A binder for this site on centromere protein M had to cover scattered nonpolar patches set among arginines, whose long side chains offer both a surface to pack against and a charge to accommodate. The effects described here came from computed interfaces, and neither the structures nor the outcomes were measured experimentally.

Target sequence: MAVLRPQDQLPGLNTATILLVGTEDALLQQLADSMLKEDCASDLKVHLAQSLPLPSNVTRPRIDLIVFVVNLHSKYSLQNVEESLRHVDAAFFLGKVGFLATGAGRDSHCSVHRNTVLRLAQAYRSPLLFCDLEVDSFRVSMAQRLVRMLQVCAGHVPGVSALNLLSLMGSSENPSAEGL

Starting minibinder, 72 residues: GELTAEDRRELRRLLEEAMEIPESLEQAERRIRRMERFIEKIKKKNKALAEVLGDYLENMKMQAKYWAEENQ

This is the structural model for those sequences.
């Protein structure tokens, strides 16, 4: 079964790999570009996918963090993320998944209620971030935060390890991520 | 430095609470204040962790704001 699994910590490797999943191709590329411009000690790798599962003919990449991007003005975007989540191994939901909602700052009514995305993130015990990715300064700030999160998940932050945070995130009595 | 066992237990509680939908704005604000105090307590022990928790804190504030708007 083609389910993404997290890799073990490899302290001798300087690579930190994030997978961005979502239907907003241009926004994902811009976010990836902003992340790759960040000055950090890690060797950053950014992969983009519209959905999961990844094609079966693709070599399975090492993934330290998955971020699902939801456009609050697109029900299709939400449906795509919900379906993609079914193909993620439960171990990822112990601190190696994040959700990013974009479009909350627009004046018009969102097609997707913010609370719907909040409940989705809570169901998967994963953090939810908000950022209007179209705005350069907001996107750059979010990229810096994502790089820091990624370095934690990859075990590259002295005194903070992905295993430690993973243990804390997954300590709840009912880790509901399994089978979701 | 490293966190004490007590520090790790407190951090676990803070993170577990942060994953739950708050029942009120006041509850959300109490969780935020506890995280703020914890960050202040540990920042001299572990600057890197304090920075990571600061990112979580800003996210907690944003989520509480949106939650309160939907429920008030």
């Amino acid at each position: 079964m083609a389910v993404l699994r997290p890799q073990d910590q490899l302290p001798g490797l300087n690579t930190a790999t994030i997978l961005l999943v979502g239907t907003e191709d241009a926004l994902l590329q811009q976010l990836a570009d902003s992340m790759l411009k960040e000055d950090c000690a890690s060797d950053l790798k950014v992969h983009l996918a519209q959905s999961l599962p990844l094609p079966s003919n693709v070599t399975r990449p090492r993934i330290d963090l998955i971020v699902f991007v939801v456009n609050l003005h697109s029900k299709y975007s939400l449906q795509n993320v919900e379906e993609s989540l079914r193909h993620v191994d439960a171990a990822f939901f112990l601190g190696k998944v994040g959700f990013l909602a974009t479009g909350a700052g627009r004046d018009s009514h969102c097609s997707v209620h913010r609370n719907t995305v909040l409940r989705l993130a809570q169901a998967y015990r994963s953090p939810l971030l908000f950022c209007d990715l179209e705005v350069d300064s907001f996107r750059v700030s979010m990229a810096q935060r994502l790089v820091r999160m990624l370095q934690v998940c990859a075990g590259h932050v002295p005194g903070v390890s992905a295993l430690n945070l993973l243990s804390l995130m997954g300590s709840s009595e009912n880790p509901s991520a399994e089978g979701l | 430095g490293e966190l004490t066992a007590e520090d790790r237990r407190e951090l676990r509680r803070l993170l577990e609470e942060a994953m739950e939908i708050p029942e009120s704005l006041e509850q959300a604000e109490r969780r935020i204040r506890r995280m703020e105090r914890f960050i202040e307590k540990i920042k001299k022990k572990n600057k890197a962790l304090a920075e990571v928790l600061g990112d979580y804190l800003e996210n907690m504030k944003m989520q509480a704001k949106y939650w309160a708007e939907e429920n008030q």

Every residue numbered above 100 belongs to the target, and all mutations were in the binder. The starting design laid helix 1 against target L168 and M169, while helix 3 ran from V160, past R148 and F130, to R114. Each design was compared with the parent sequence, the best one found up to that point.

R8W/L15N was predicted to impair complex formation. In helix 1, R8 had only grazed target L168, whereas L15 had packed against it. The variant could not be placed reliably on the target. A polar asparagine plausibly suited that leucine surface poorly, although the tryptophan may have contributed.

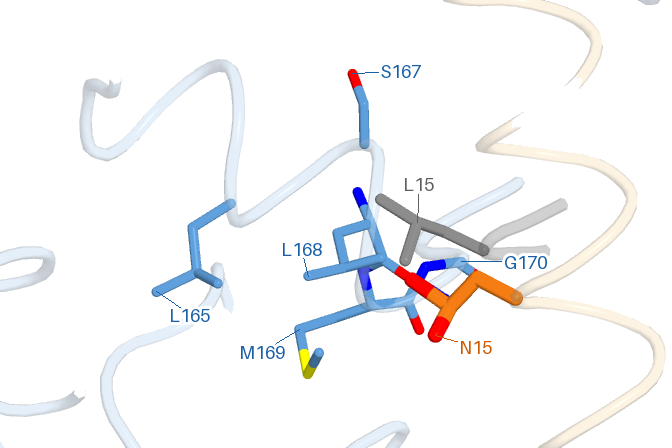
L15N near target L165, L168 and M169, with the old side chain in gray, the new one in orange and target residues in blue. Throughout, dashed lines are the polar contacts of just the one model drawn; some don't hold up in repeat predictions, and the text doesn't count them.

The R12I/E51W variant underperformed the parent sequence in predicted binding. R12 in helix 1 had rested on target L168, and E51 in helix 3 had brushed R148. No dependable binding geometry emerged, leaving it unclear whether the shorter, branched isoleucine or the bulky tryptophan was responsible.

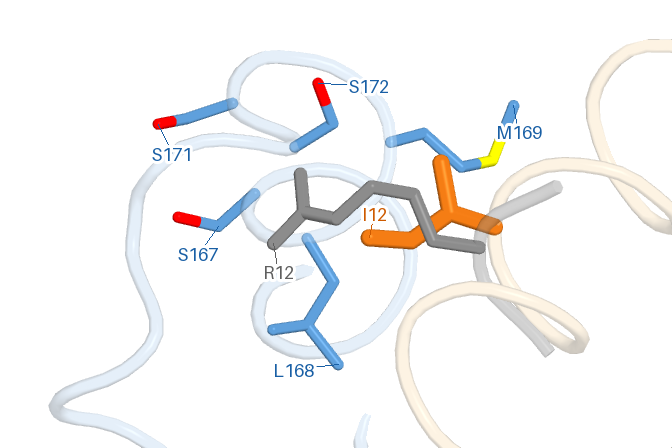
R12I beside target L168, M169 and S171.

D55R made the design a poorer predicted binder. D55 in helix 3 had packed against target R145 and R148 and formed a salt bridge with R148. Reversing its charge probably replaced attraction with repulsion, and the model no longer settled on an arrangement.

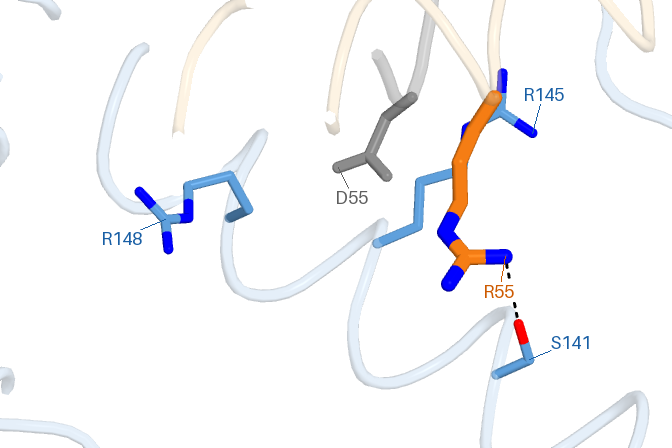
D55R with target R145 and R148.

With R8Q/E70L, modelled engagement with the target faded. R8 had been peripheral, but E70, near the end of helix 3, had paired with target R114 and leaned on N115. Leucine cannot form that salt bridge, a likely though unisolated cause of the uncertain placement that followed.

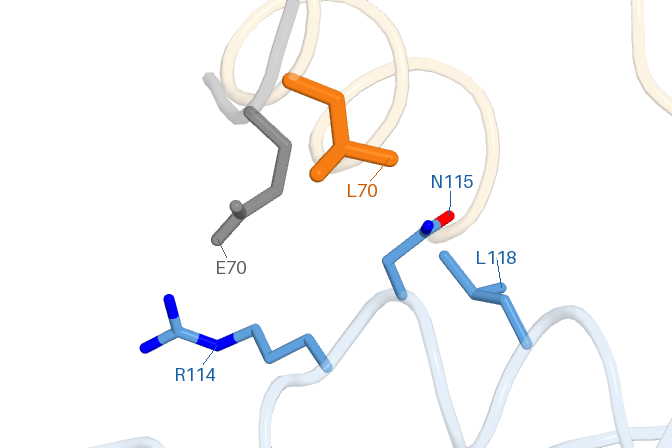
E70L next to target R114, N115 and L118.

N59Y brought a predicted loss in complex formation. N59 in helix 3 had hydrogen-bonded to the backbone of target L128 and packed on L129. The variant found no convincing fit, perhaps because tyrosine was too long for a polar contact so close to the target strand.

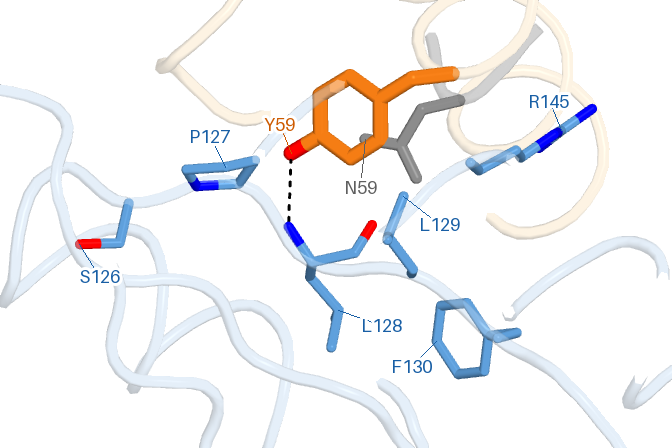
N59Y among target L128, L129, F130 and R145.

Computed binding of R8H/E51F fell short of the parent sequence. The original residues had made only glancing contacts, with target L168 and R148 respectively. These did not explain why the complex became poorly defined.

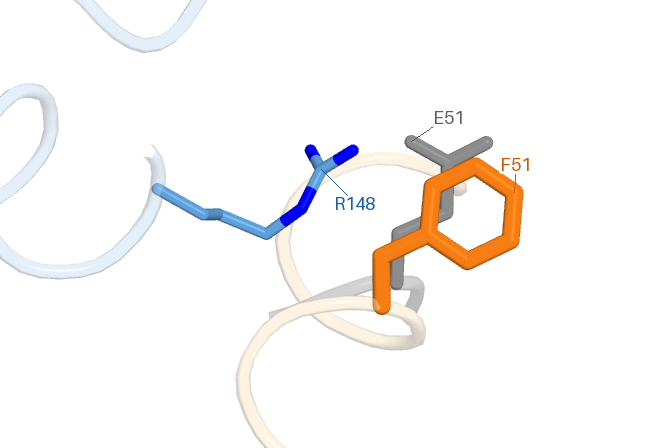
E51F beside target R148.

E51G gave a roughly equivalent predicted binder, and the parent sequence was retained. Glycine skimmed target R148 much as glutamate had. The side chain at position 51 therefore seemed dispensable, though that did not establish that an aromatic ring would fit there.

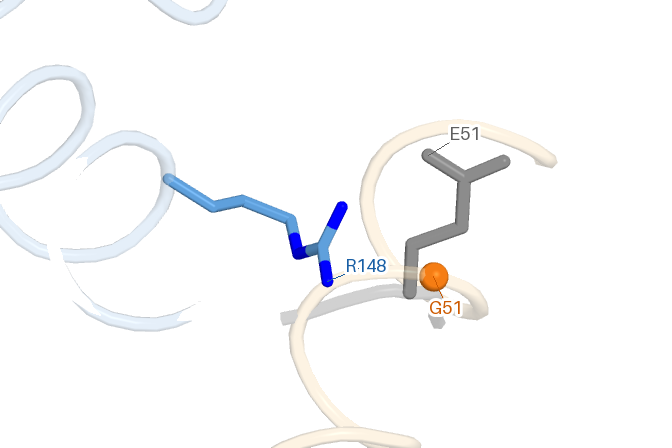
E51G alongside target R148.

M19H/E20M weakened the expected engagement. M19 in helix 1 had packed against target R125 and M169, while E20 in the following loop lay at the fringe of Q122. The variant's position was unresolved. A polar histidine may have matched the methionine's nonpolar contacts badly, but neither mutation was tried alone.

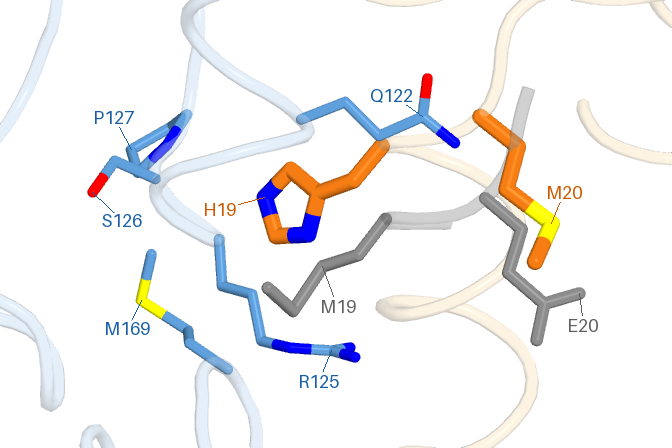
M19H/E20M near target Q122, R125 and M169.

M19L/I21V produced a predicted gain in complex formation and became the parent sequence. L19 kept the contact with target M169 and packed on S126 and P127 in place of R125. In the loop, V21 retained isoleucine's contacts with R119 and Q122, added L118, and made a backbone hydrogen bond to Q122. Compact hydrophobic side chains may have let this corner sit closer, with the credit belonging to the pair.

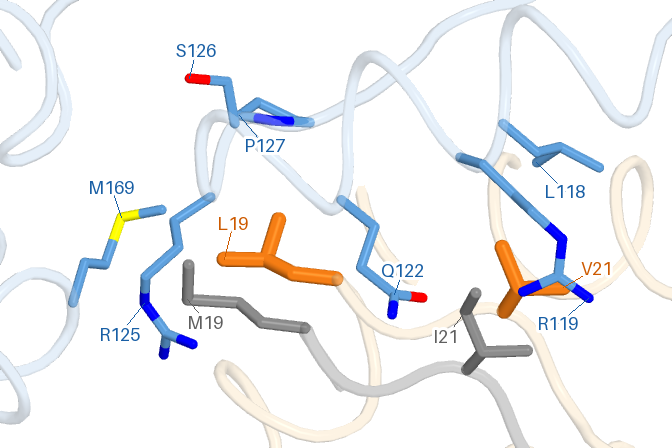
M19L/I21V with target L118, R119, Q122, S126, P127 and M169.

The Y66F variant fell far behind the new parent sequence in predicted binding. Y66 in helix 3 had packed among target A104, R114 and F130, and removing just its hydroxyl left no trustworthy complex. That group may have suited the polar surroundings of R114, but no hydrogen bond had been identified, so the contacts did not account for so large a loss.

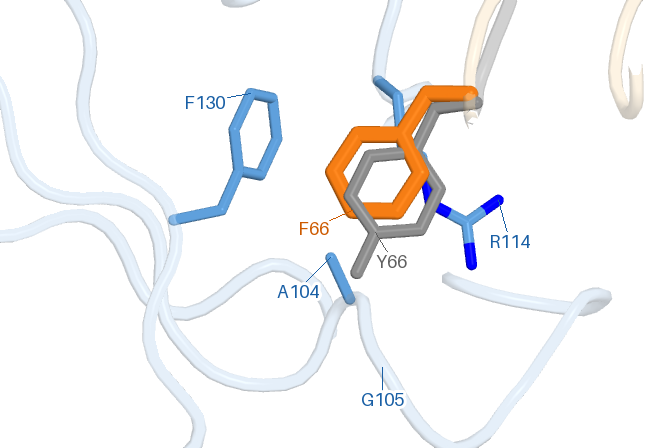
Y66F laid onto the earlier design's pose, with target A104, G105, R114 and F130.

R12Y/Y66V made a much poorer predicted binder, with no clear docking position. In this parent sequence, R12 had packed on target L168 and S171 and formed a salt bridge with E178. Tyrosine removed that charge, while valine removed the ring that had lain against F130. Given the sensitivity of position 66, R12Y could not be judged separately.

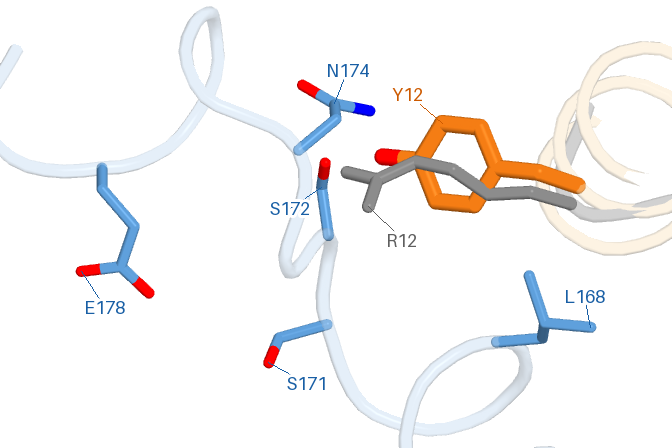
R12Y near target L168, S171 and E178.

Modelled engagement dropped sharply with R12K/E70A. Lysine preserved the charge that had paired with target E178, but alanine could supply neither E70's salt bridge to R114 nor its side-chain hydrogen bonding near N115. The complex was ill defined. Loss of the glutamate seemed the likelier cause, without excluding a need for arginine's shape.

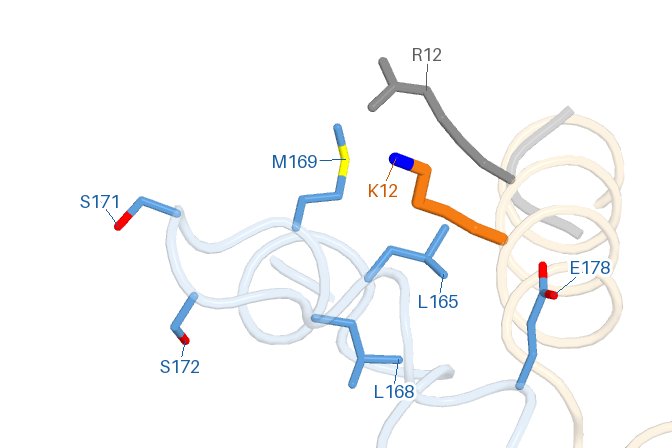
R12K beside target L168, S171 and E178.

L49R/E70P caused a large predicted loss in complex formation and yielded no stable placement. L49 in helix 3 had covered target V160, so arginine introduced charge at a nonpolar contact. Proline removed the acid facing R114 and could also have distorted the helix end. Either might have been enough.

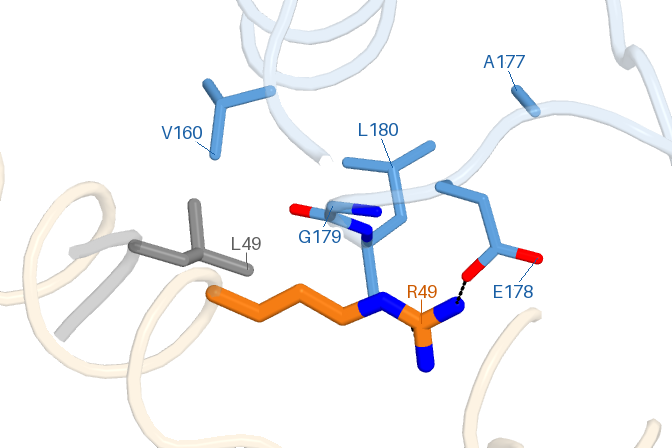
L49R with target V160, E178 and L180.

K43R outperformed the parent sequence in computed binding and was carried forward. Neither lysine nor arginine at this helix 2 position made sustained contact with the target, so the interface offered no explanation. An effect on the binder's own fold was possible.

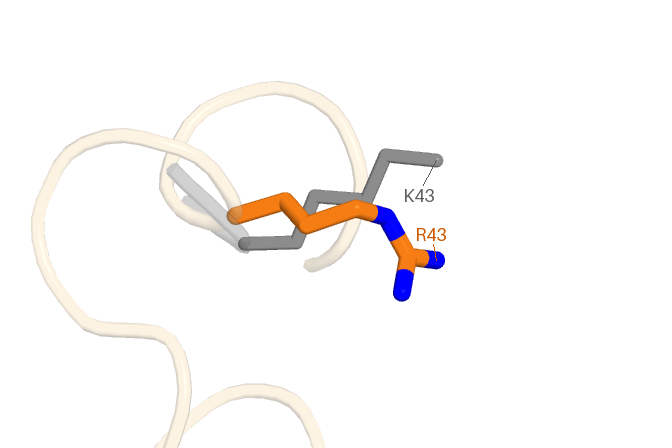
K43R, with no target residue close enough to be drawn.

M62Q/Y66F was predicted to be a far poorer binder. M62 and Y66, a helical turn apart, had both packed against target F130, and the variant lacked a credible bound arrangement. Glutamine made that patch more polar, but Y66F had already caused a large loss alone, so the cost of M62Q remained unknown.

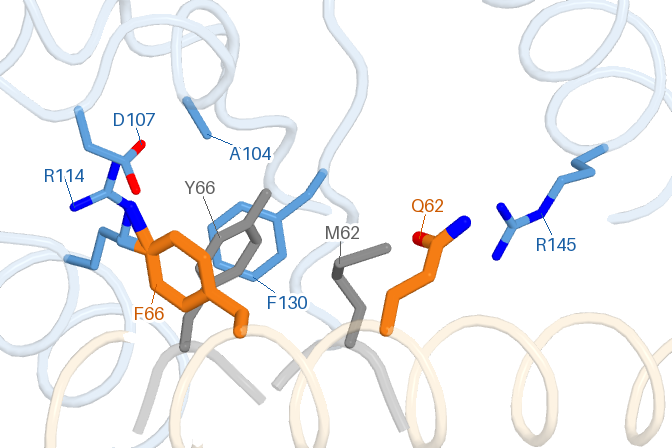
M62Q/Y66F around target A104, R114 and F130.

E16N/K61R greatly intensified predicted engagement and became the parent sequence. In helix 1, E16 had scarcely reached target R125, whereas N16 hydrogen-bonded to it. Position 61 in helix 3 had no persistent target contact before or after, and binder N59 lost its packing on L129. The shorter, neutral amide may have met R125 at a better geometry, although K61R could have helped indirectly.

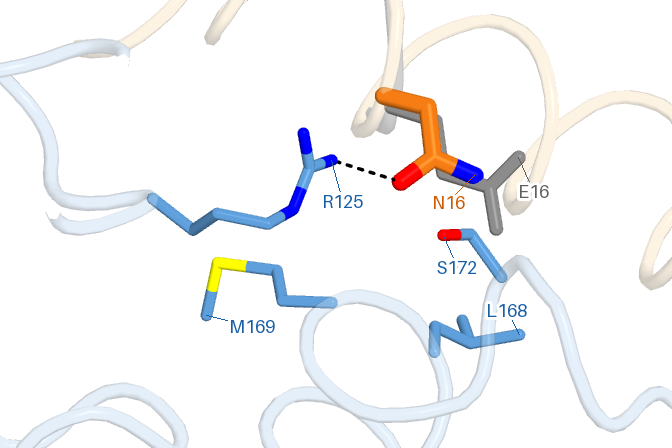
E16N near target R125, L168 and M169.

N46A/Y66L led to a large predicted loss in complex formation, and the parent sequence stood. N46, in the loop before helix 3, had hydrogen-bonded to the backbone of target G159, which an alanine side chain cannot do. Leucine lacked both the ring and the hydroxyl of Y66. Either change could have left the binder without a definite position.

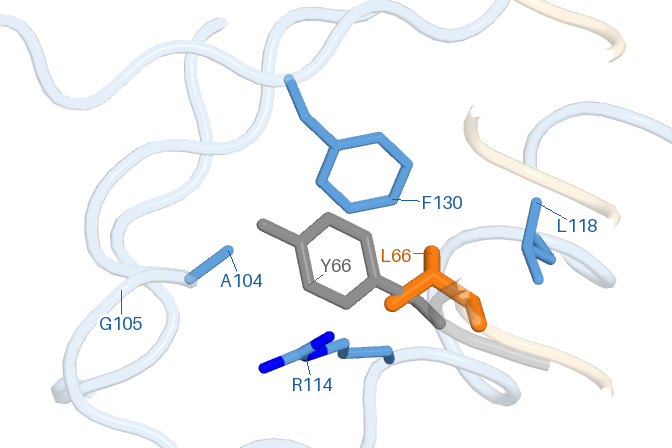
Y66L among target A104, R114, L118 and F130.

The best design overall carried E16N/M19L/I21V/K43R/K61R. It was predicted to bind far better than the starting design, with a confidently modelled interface.

Final sequence: GELTAEDRRELRRLLNEALEVPESLEQAERRIRRMERFIEKIRKKNKALAEVLGDYLENMRMQAKYWAEENQ

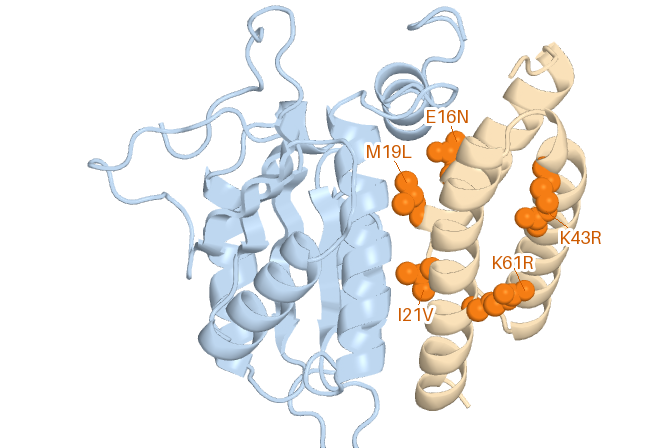
The whole final complex, with the target in pale blue, the binder in pale orange and side chains that differ from the start as orange spheres.

The predictions favored a binder that covered the target's nonpolar patches and met its arginines with well-placed oxygen atoms. The clearest requirements lay on helix 3: aspartate at 55, which ended up salt-bridged to target R145 and R148; asparagine rather than tyrosine at 59, finally hydrogen-bonded to R145; and tyrosine at 66 against A104, R114 and F130. Glutamate at 70, facing R114 and N115, also looked worth keeping, though it was only changed alongside other residues.

Hydrophobic coverage came from binder L11 and the stem of R12 on target L168, L19 on P127 and M169, V21 on L118, L49 and V52 on V160, and M62 on F130. Neutral amides supplied hydrogen bonds: N16 to R125, N46 to the G159 backbone, Q63 to the L128 backbone and N71 to N115. Most of these assignments rested on modelled contacts or paired mutations. Position 51 tolerated glycine, and arginines at 43 and 61 accompanied gains without steady target contact.

The predictions argued against positive charge at 55, aromatic bulk at 59 and even the conservative phenylalanine at 66. More tentatively, they disfavored removing the acid at 70 or putting polar side chains at 15, 19 and 49.